Researcher: The target is ThrS1, with this sequence: MFMRVLFWYCDNFDWNPAIKTIEEVPDAQPFGCTNAVVAFIHVEPKDLDPASSAETKLVKNSKWLARKWSVNQIVLHSFTHLGEEKADPDMAQAVLNNAQVRLETSGYDTIQTPYGYFLDLSIKAKGHPLARIYKEF

The starting design is a 66-residue minibinder: SEEAFRRAVRELSKRAKANNNVLSVSSEELAEALPGEDPEAAGILAALAMLDSSDPEFSDLTLKIS

The predicted pose of the binder on its target:
């Protein structure tokens, strides 16, 4: 049982908060970046087990791709559509927050898309085998 | 259904190829094409399927969901 991640390398990745799906989330701002590794992350309940290595593998693979593309920008995006089970939202956010801290400690500029929104997305994905990678951890 | 999904992917792929590998879709269009799917998920999954069936020389893809 594995966390499921779709990694993109994007020339451009932009979002605009369109509609709140969770009423009590903070207001969010539009954002855009260039030359970024973007991870679409589906956290499952089993990934919360202290024995799970999923978070560490998420961090490790994100760094690996950032090195391959010689980029410093990493975007973490919660995307609970890669499997049938999903972790509780607060726990999924904790995993992404921990991953972000670890990536920042390693020297990467790491951001998250706003949680609790349908986002207008613009993704300019490069035509390259390492620009679209699916992993199960 | 799987047949409806594949049909939607083919139509979206035709549209993207006709538009320089730019796929722009609204959430409304995705909801109509793939009933019962979240529009963001439908768009991302369709884009993935298009990349798997792209021409032998890798082409950049621009995906916009609004």
């Amino acid at each position: 049982m594995f966390m499921r991640v779709l990694f993109w390398y994007c020339d451009n990745f932009d979002w605009n908060p369109a509609i709140k799906t969770i009423e009590e989330v903070p207001d969010a701002q539009p954002f855009g970046c260039t030359n970024a590794v973007v991870a679409f992350i589906h956290v499952e309940p089993k990934d919360l087990d202290p024995a799970s290595s999923a978070e560490t593998k998420l961090v490790k693979n994100s760094k690996w791709l950032a090195r391959k593309w010689s980029v410093n920008q990493i975007v973490l995006h919660s995307f609970t559509h890669l499997g049938e089970e999903k972790a509780d939202p607060d726990m999924a956010q904790a995993v992404l927050n921990n991953a972000q801290v670890r990536l920042e400690t390693s020297g990467y500029d790491t951001i998250q898309t706003p949680y609790g929104y349908f986002l207008d997305l613009s993704i300019k994905a490069k035509g390259h085998p390492l620009a679209r990678i699916y992993k199960e951890f | 259904s799987e047949e409806a999904f594949r049909r939607a992917v083919r139509e979206l792929s035709k549209r993207a190829k006709a538009n320089n590998n730019v796929l722009s879709v609204s959430s409304e269009e995705l909801a109509e094409a793939l009933p019962g799917e979240d529009p963001e998920a439908a768009g991302i999954l369709a884009a993935l399927a298009m990349l798997d069936s792209s021409d032998p020389e890798f082409s950049d893809l621009t995906l916009k969901i609004s």

What does the site look like?

Modeller: It lies mostly on the target's strands, including Leu6 to Trp8, Phe40, His77, Phe118 to Lys126, and Arg132 to Tyr134. Loops add Phe79, His81, Leu82 and Gly127. All the structures and binding effects we discuss are computed predictions, not experimental measurements.

Researcher: What does A46V do, in the binder's third helix?

Modeller: The starting design cannot be placed reliably on the target, so Ala46 has no contacts to describe. With valine, predicted affinity rises sharply, and this mutant becomes the working design. Val46 makes no lasting contact with the target, so the effect may be indirect, perhaps through packing within the binder.

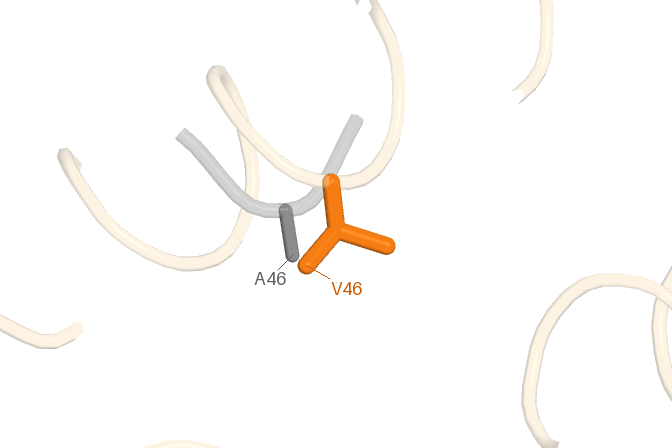
A46V has no target residue near enough to draw; close-ups show the old side chain in gray, the new in orange and target residues in blue. In every panel, a dashed line is a polar contact in that particular model; the text counts only contacts that most of the models share.

Researcher: What about I44L together with L63Q?

Modeller: Ile44, in helix 3, rests against the target's Trp8, Phe40 and Phe79. Leu63, in strand 2, touches target Ile123 and hydrogen-bonds with it backbone to backbone. The mutant ranks far worse and is dropped. It has no dependable pose. Reshaping one hydrophobic side chain or making the other polar could each be responsible.

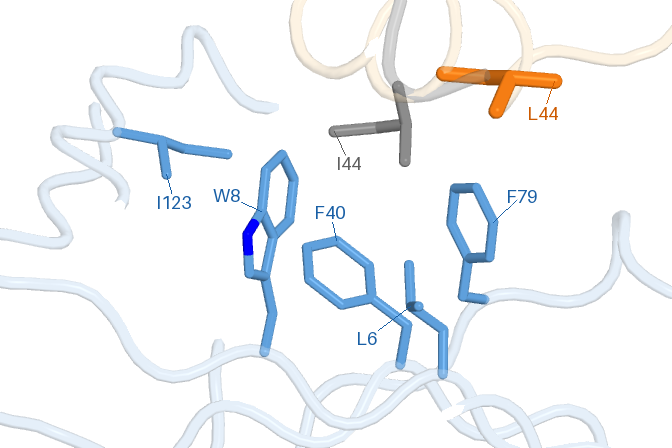
I44L, with the mutant laid onto the earlier pose, beside target Trp8, Phe40, Phe79 and Ile123.

Researcher: And D52N?

Modeller: Asp52, in helix 3, forms a salt bridge with target Arg132. Predicted affinity is essentially unchanged, and the working design keeps aspartate. Asn52 hydrogen-bonds to the same arginine, which suggests that a neutral polar partner serves about as well as a charged one.

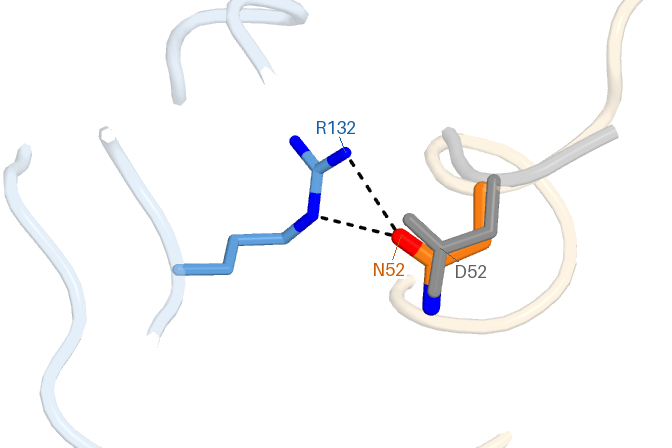
D52N beside target Arg132.

Researcher: How does I44E fare?

Modeller: This replaces only the isoleucine lying against target Trp8, Phe40 and Phe79. It is computed to be strongly unfavorable, so Ile44 stays. No reliable pose emerges, probably because burying a carboxylate among aromatic rings strips away its water with little compensation.

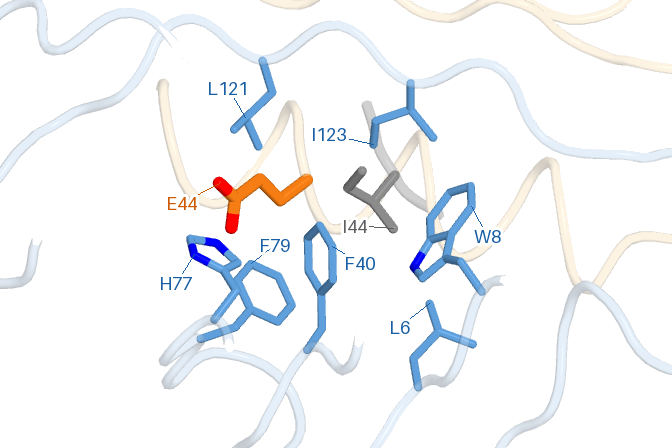
I44E among target residues including Trp8, Phe40 and Phe79.

Researcher: What happens with E11K and S13A?

Modeller: Glu11 and Ser13 sit in helix 1, and neither touches the target consistently. The mutant ranks about the same and is not carried forward. Lys11 and Ala13 also stay clear of the interface, which likely explains the indifference.

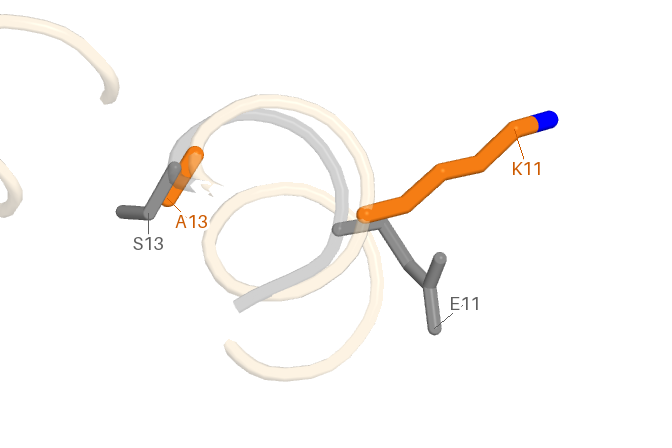
E11K and S13A, with no target residue close enough to draw.

Researcher: And L61S with I65K?

Modeller: Both are in strand 2, where Leu61 pairs its backbone with target Ala125 and Ile65 with target Leu121. Predicted affinity falls steeply, and neither replacement is kept. The binder can no longer be placed with confidence. Backbone bonds need no particular side chain, but these side chains may hold the strand in position for pairing. Their separate effects are unknown.

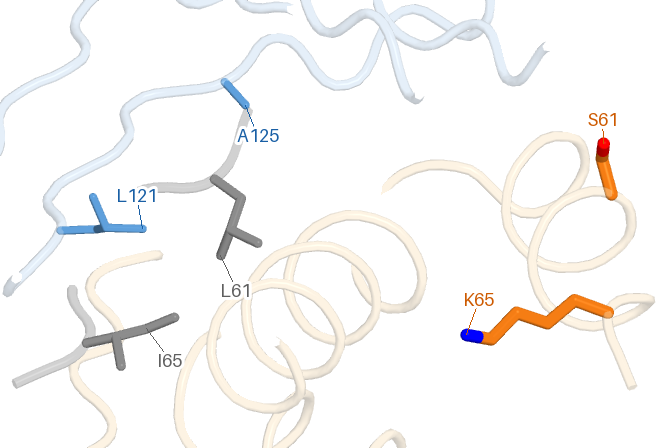
L61S and I65K, with the mutant laid onto the earlier pose, near target Leu121 and Ala125.

Researcher: What does I44Y give?

Modeller: Again the starting point is Ile44 against the target's Trp8, Phe40 and Phe79. Tyrosine ranks far worse, leaving the working design as it is. There is no trustworthy pose to inspect. Taken with glutamate, this suggests a pocket suited to a compact nonpolar side chain, with little room for a ring bearing a hydroxyl.

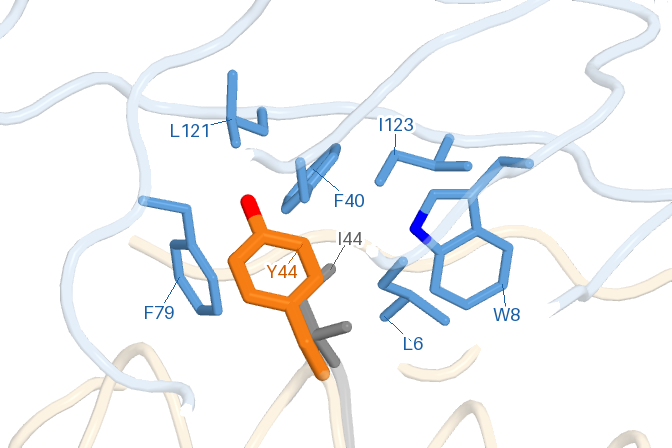
I44Y with target residues including Trp8, Phe40 and Phe79.

Researcher: And L63Y?

Modeller: Leu63 lies against target Ile123 while their backbones pair. The replacement is computed to be highly unfavorable, so leucine remains. As with the mutant containing L63Q, no clear pose is found. Tyrosine may be too bulky or too polar to fit where the strands meet.

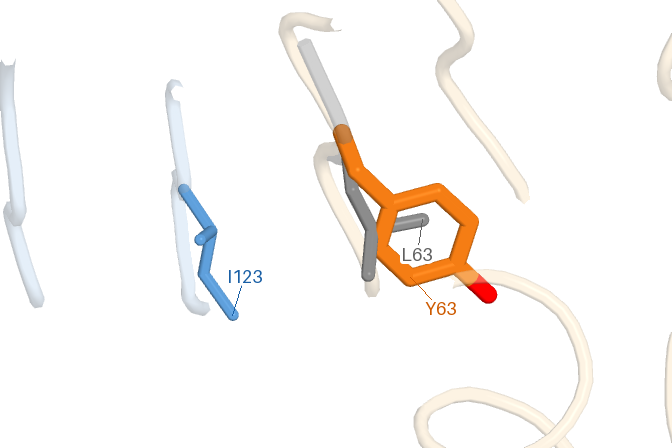
L63Y next to target Ile123.

Researcher: What about A33R with L48W?

Modeller: Ala33, in helix 2, has no persistent target contact, while Leu48, in helix 3, touches target Leu6, Trp8 and Arg132. Predicted affinity rises, and both replacements enter the working design. Trp48 keeps those partners and adds target Phe7 and Ile133, although binder Asp60 loses its hydrogen bond to the backbone of target Gly127. Arg33 stays off the interface. The broad indole covering more surface is a plausible cause, but this pair does not isolate it.

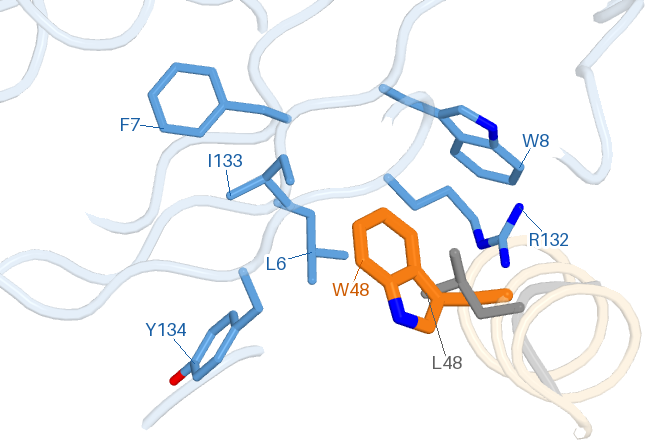
L48W with target Leu6, Phe7, Trp8, Arg132, Ile133 and Tyr134.

Researcher: How does A41W compare?

Modeller: Ala41, in helix 3, sits against the target's loop residues Phe79 and His81. The mutant ranks worse and is set aside. Trp41 keeps Phe79 and reaches target Arg4 and His42, but leaves His81. Binder Asp38 also loses His81, and binder Leu51 loses its backbone hydrogen bond to target Arg132. The large ring probably nudges the helix out of position.

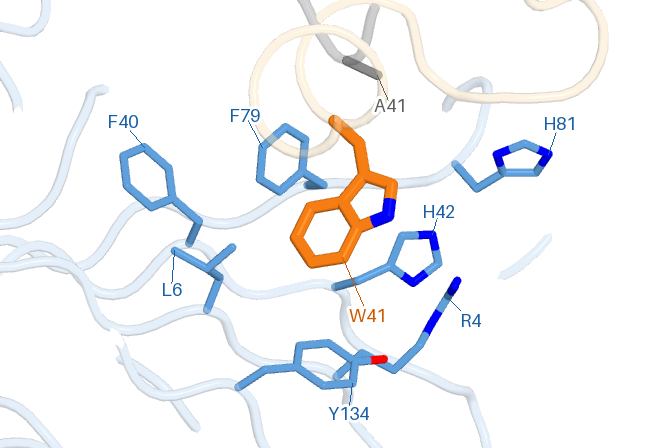
A41W amid target residues including Arg4, His42, Phe79 and His81.

Researcher: And K17R with L45F?

Modeller: Lys17, in helix 1, has no regular target partner, and Leu45, in helix 3, only grazes target Leu6 and Leu82. Predicted affinity holds about level, so neither is adopted. Arg17 likewise finds no partner. Phe45 settles against target Phe79 and Leu82, while binder Trp48 loses target Phe7, so the gain and loss may cancel.

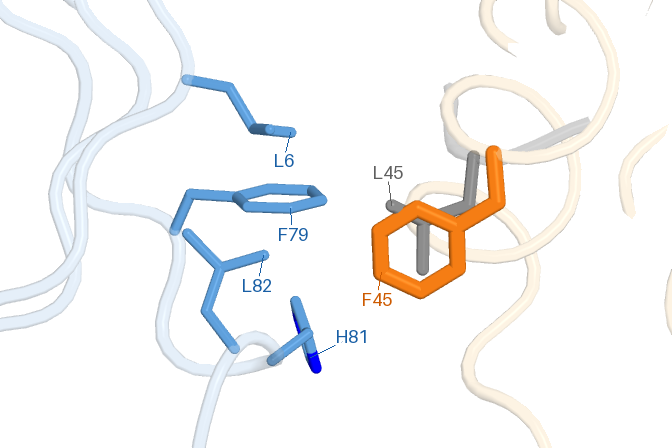
L45F near target Leu6, Phe79, His81 and Leu82.

Researcher: What do L51M and I65V do together?

Modeller: Leu51, in helix 3, contacts target Trp8 and Arg132, with a backbone hydrogen bond to the latter. Ile65 pairs with target Leu121. The combination is computed to be unfavorable and is not kept. Both new residues preserve those contacts, but others shift: binder Glu40 loses target Phe79 and bonds to the backbone of target Leu119, Ile44 trades target Trp8 for Leu121, and binder Leu45 gains Phe79. These mixed changes offer no clear explanation.

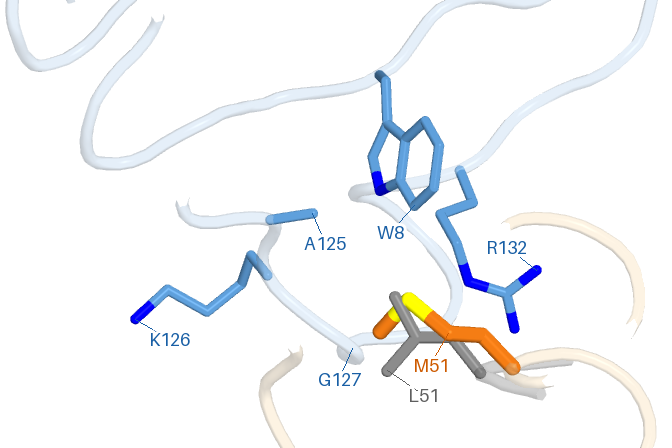
L51M with target residues including Trp8, Gly127 and Arg132.

Researcher: What about A41Q with K64M?

Modeller: Ala41 touches target Phe79 and His81, and Lys64, in strand 2, lies against target Ser122. Predicted affinity falls, so both original residues stay. Gln41 retains its neighbors and adds hydrogen bonds to target Thr80 and the His81 backbone, while Met64 only brushes target Leu121 and Ser122. Among other shifts, binder Leu51 loses its backbone bond to target Arg132, as with A41W. That hints at crowding by larger residues at 41, though K64M may contribute.

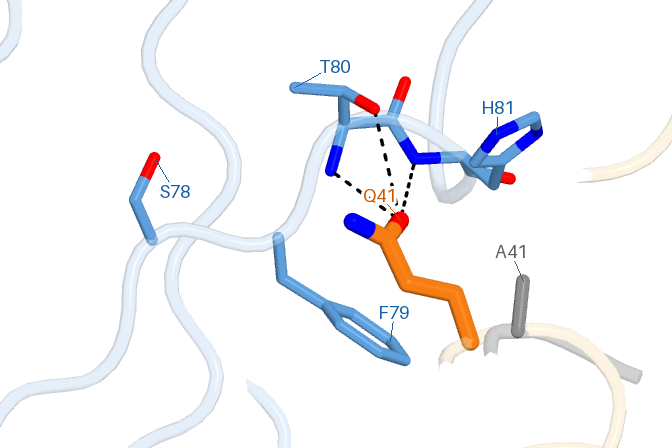
A41Q beside target Ser78, Phe79, Thr80 and His81.

Researcher: How does L61W turn out?

Modeller: Leu61 meets the target through backbone pairing with Ala125. Tryptophan ranks worse and is not adopted. The pairing survives, and binder Trp48, Phe58 and Asp60 gain contacts with target Tyr134, His128 and Lys126, respectively. The contacts do not explain the decline, and they show that a busier interface need not rank better.

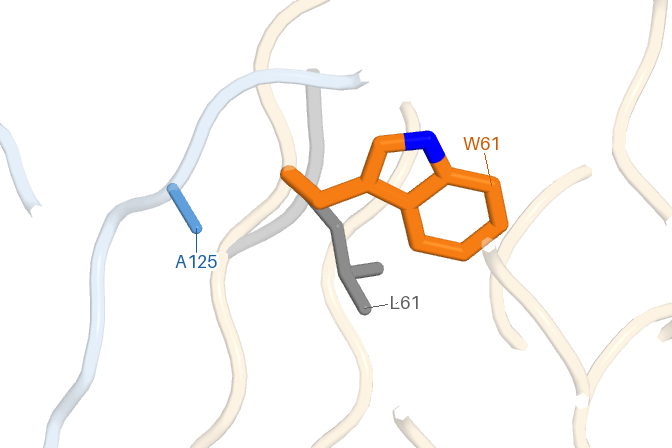
L61W beside target Ala125.

Researcher: And L61F with I65V?

Modeller: Leu61 and Ile65 pair with the backbones of target Ala125 and Leu121. Here predicted affinity falls, and the working design is unchanged. Both pairings persist, while contacts along helix 3 shuffle, including the loss of target Phe79 by binder Glu40. An aromatic residue at 61 may suit the strand poorly, but I65V also appeared in an earlier unfavorable pair, so either could matter.

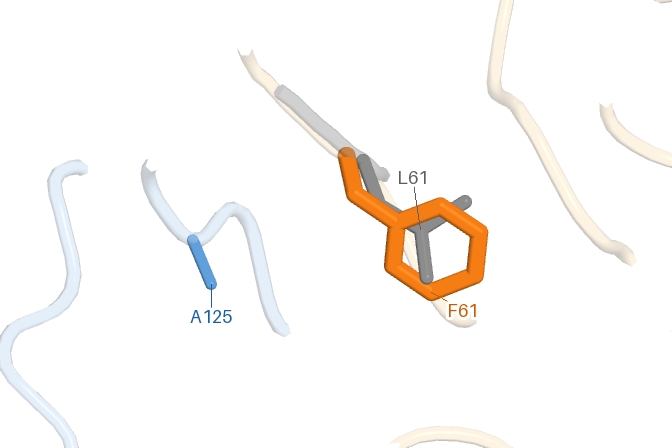
L61F next to target Ala125.

Researcher: What does W48Y do?

Modeller: Trp48 spans target Leu6, Phe7, Trp8, Arg132 and Ile133. The replacement is computed to be unfavorable, so tryptophan stays. Tyr48 hydrogen-bonds to the backbones of target Ile133 and Tyr134 but gives up packing against Phe7 and Ile133. Broad nonpolar coverage seems worth more here than added polar bonds.

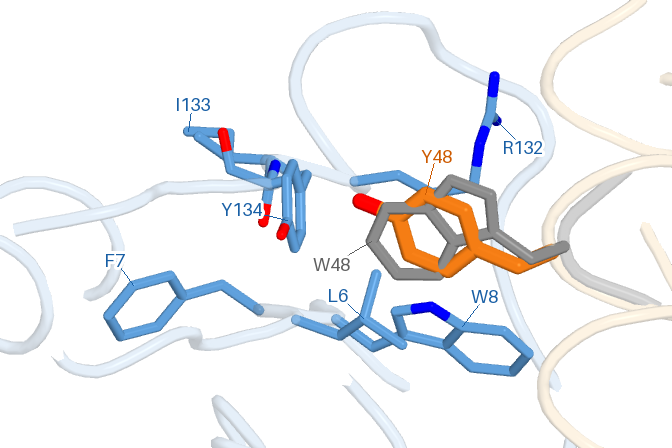
W48Y with target Leu6, Phe7, Trp8, Arg132, Ile133 and Tyr134.

Researcher: And E40G?

Modeller: Glu40, in helix 3, hydrogen-bonds to target His77 and lies along target Phe79 and Leu121. This mutant ranks worse and is discarded. Gly40 merely skims target Phe118, although binder Ile44, Leu45 and Trp48 pick up contacts. Losing the glutamate's interactions is the likely cost, and glycine may also loosen the helix.

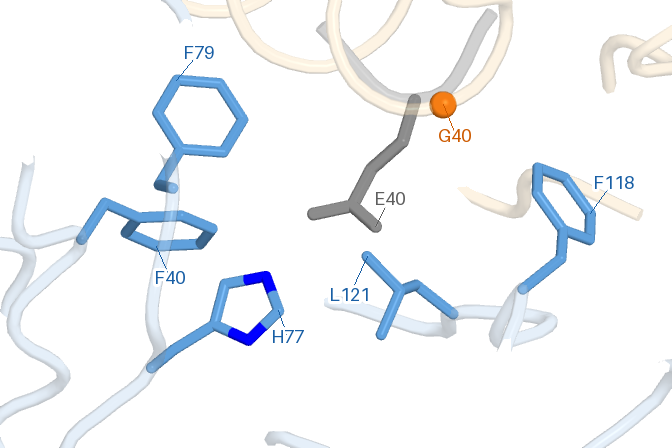
E40G among target residues including His77, Phe79, Phe118 and Leu121.

Researcher: What about D55P?

Modeller: Asp55 sits in a binder loop, without any stable target contact. The mutant ranks better and becomes the working design. Pro55 has no steady partner either, so direct contacts do not account for the gain. Proline may stiffen the loop between helix 3 and strand 2, helping to present both to the target.

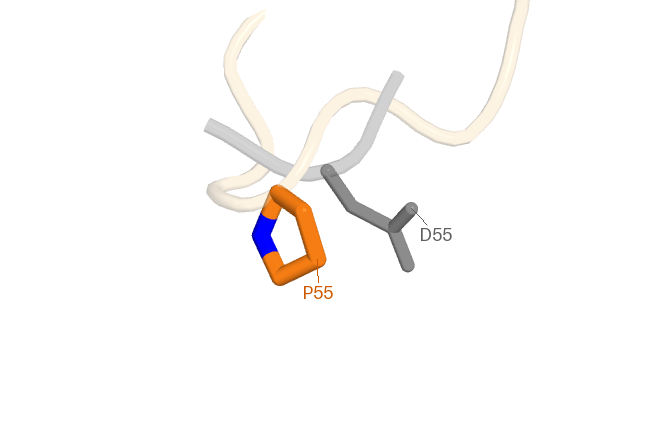
D55P, with no target residue near enough to show.

Researcher: Which design ranks best overall?

Modeller: The one carrying A33R, A46V, L48W and D55P. It ranks far better than the start, and its interface is predicted with confidence. Its sequence is: SEEAFRRAVRELSKRAKANNNVLSVSSEELAERLPGEDPEAAGILVAWAMLDSSPPEFSDLTLKIS

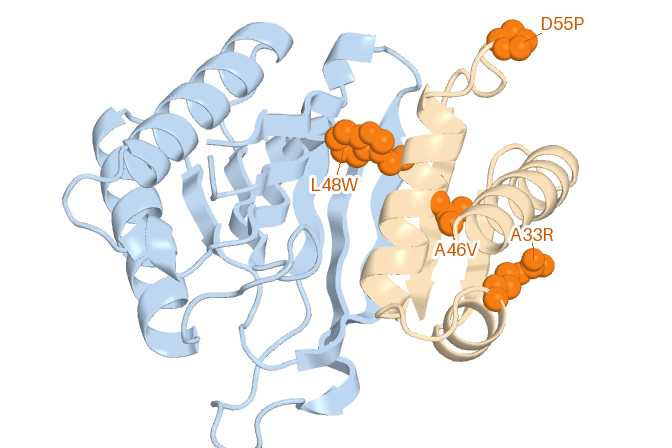
The whole final complex, with the target in pale blue, the binder in pale orange and side chains that differ from the start as orange spheres.

Researcher: So what does this target want from a binder?

Modeller: The predictions favor a helix covering the target's aromatic surface and a strand pairing with its backbone. On the helix, they favor isoleucine at 44 against target Phe40 and Phe79, broad tryptophan at 48, and small alanine at 41 beside the target loop. Binder Glu40 bonds to target His77, while binder Leu51 and Asp52 engage target Arg132, with asparagine about as good at 52.

Binder Ser59, Leu61, Leu63 and Ile65 pair with target Gly127, Ala125, Ile123 and Leu121, respectively, and the existing aliphatic side chains fare best along that strand. Away from the interface, valine at 46 and proline at 55 are favored, possibly for supporting the binder's shape.

The predictions argue against glutamate or tyrosine at 44, bulk at 41, glycine at 40, tyrosine at 48 and aromatic rings at 61 or 63. Polar replacements at 61, 63 and 65 also look risky, though they appear only in paired changes.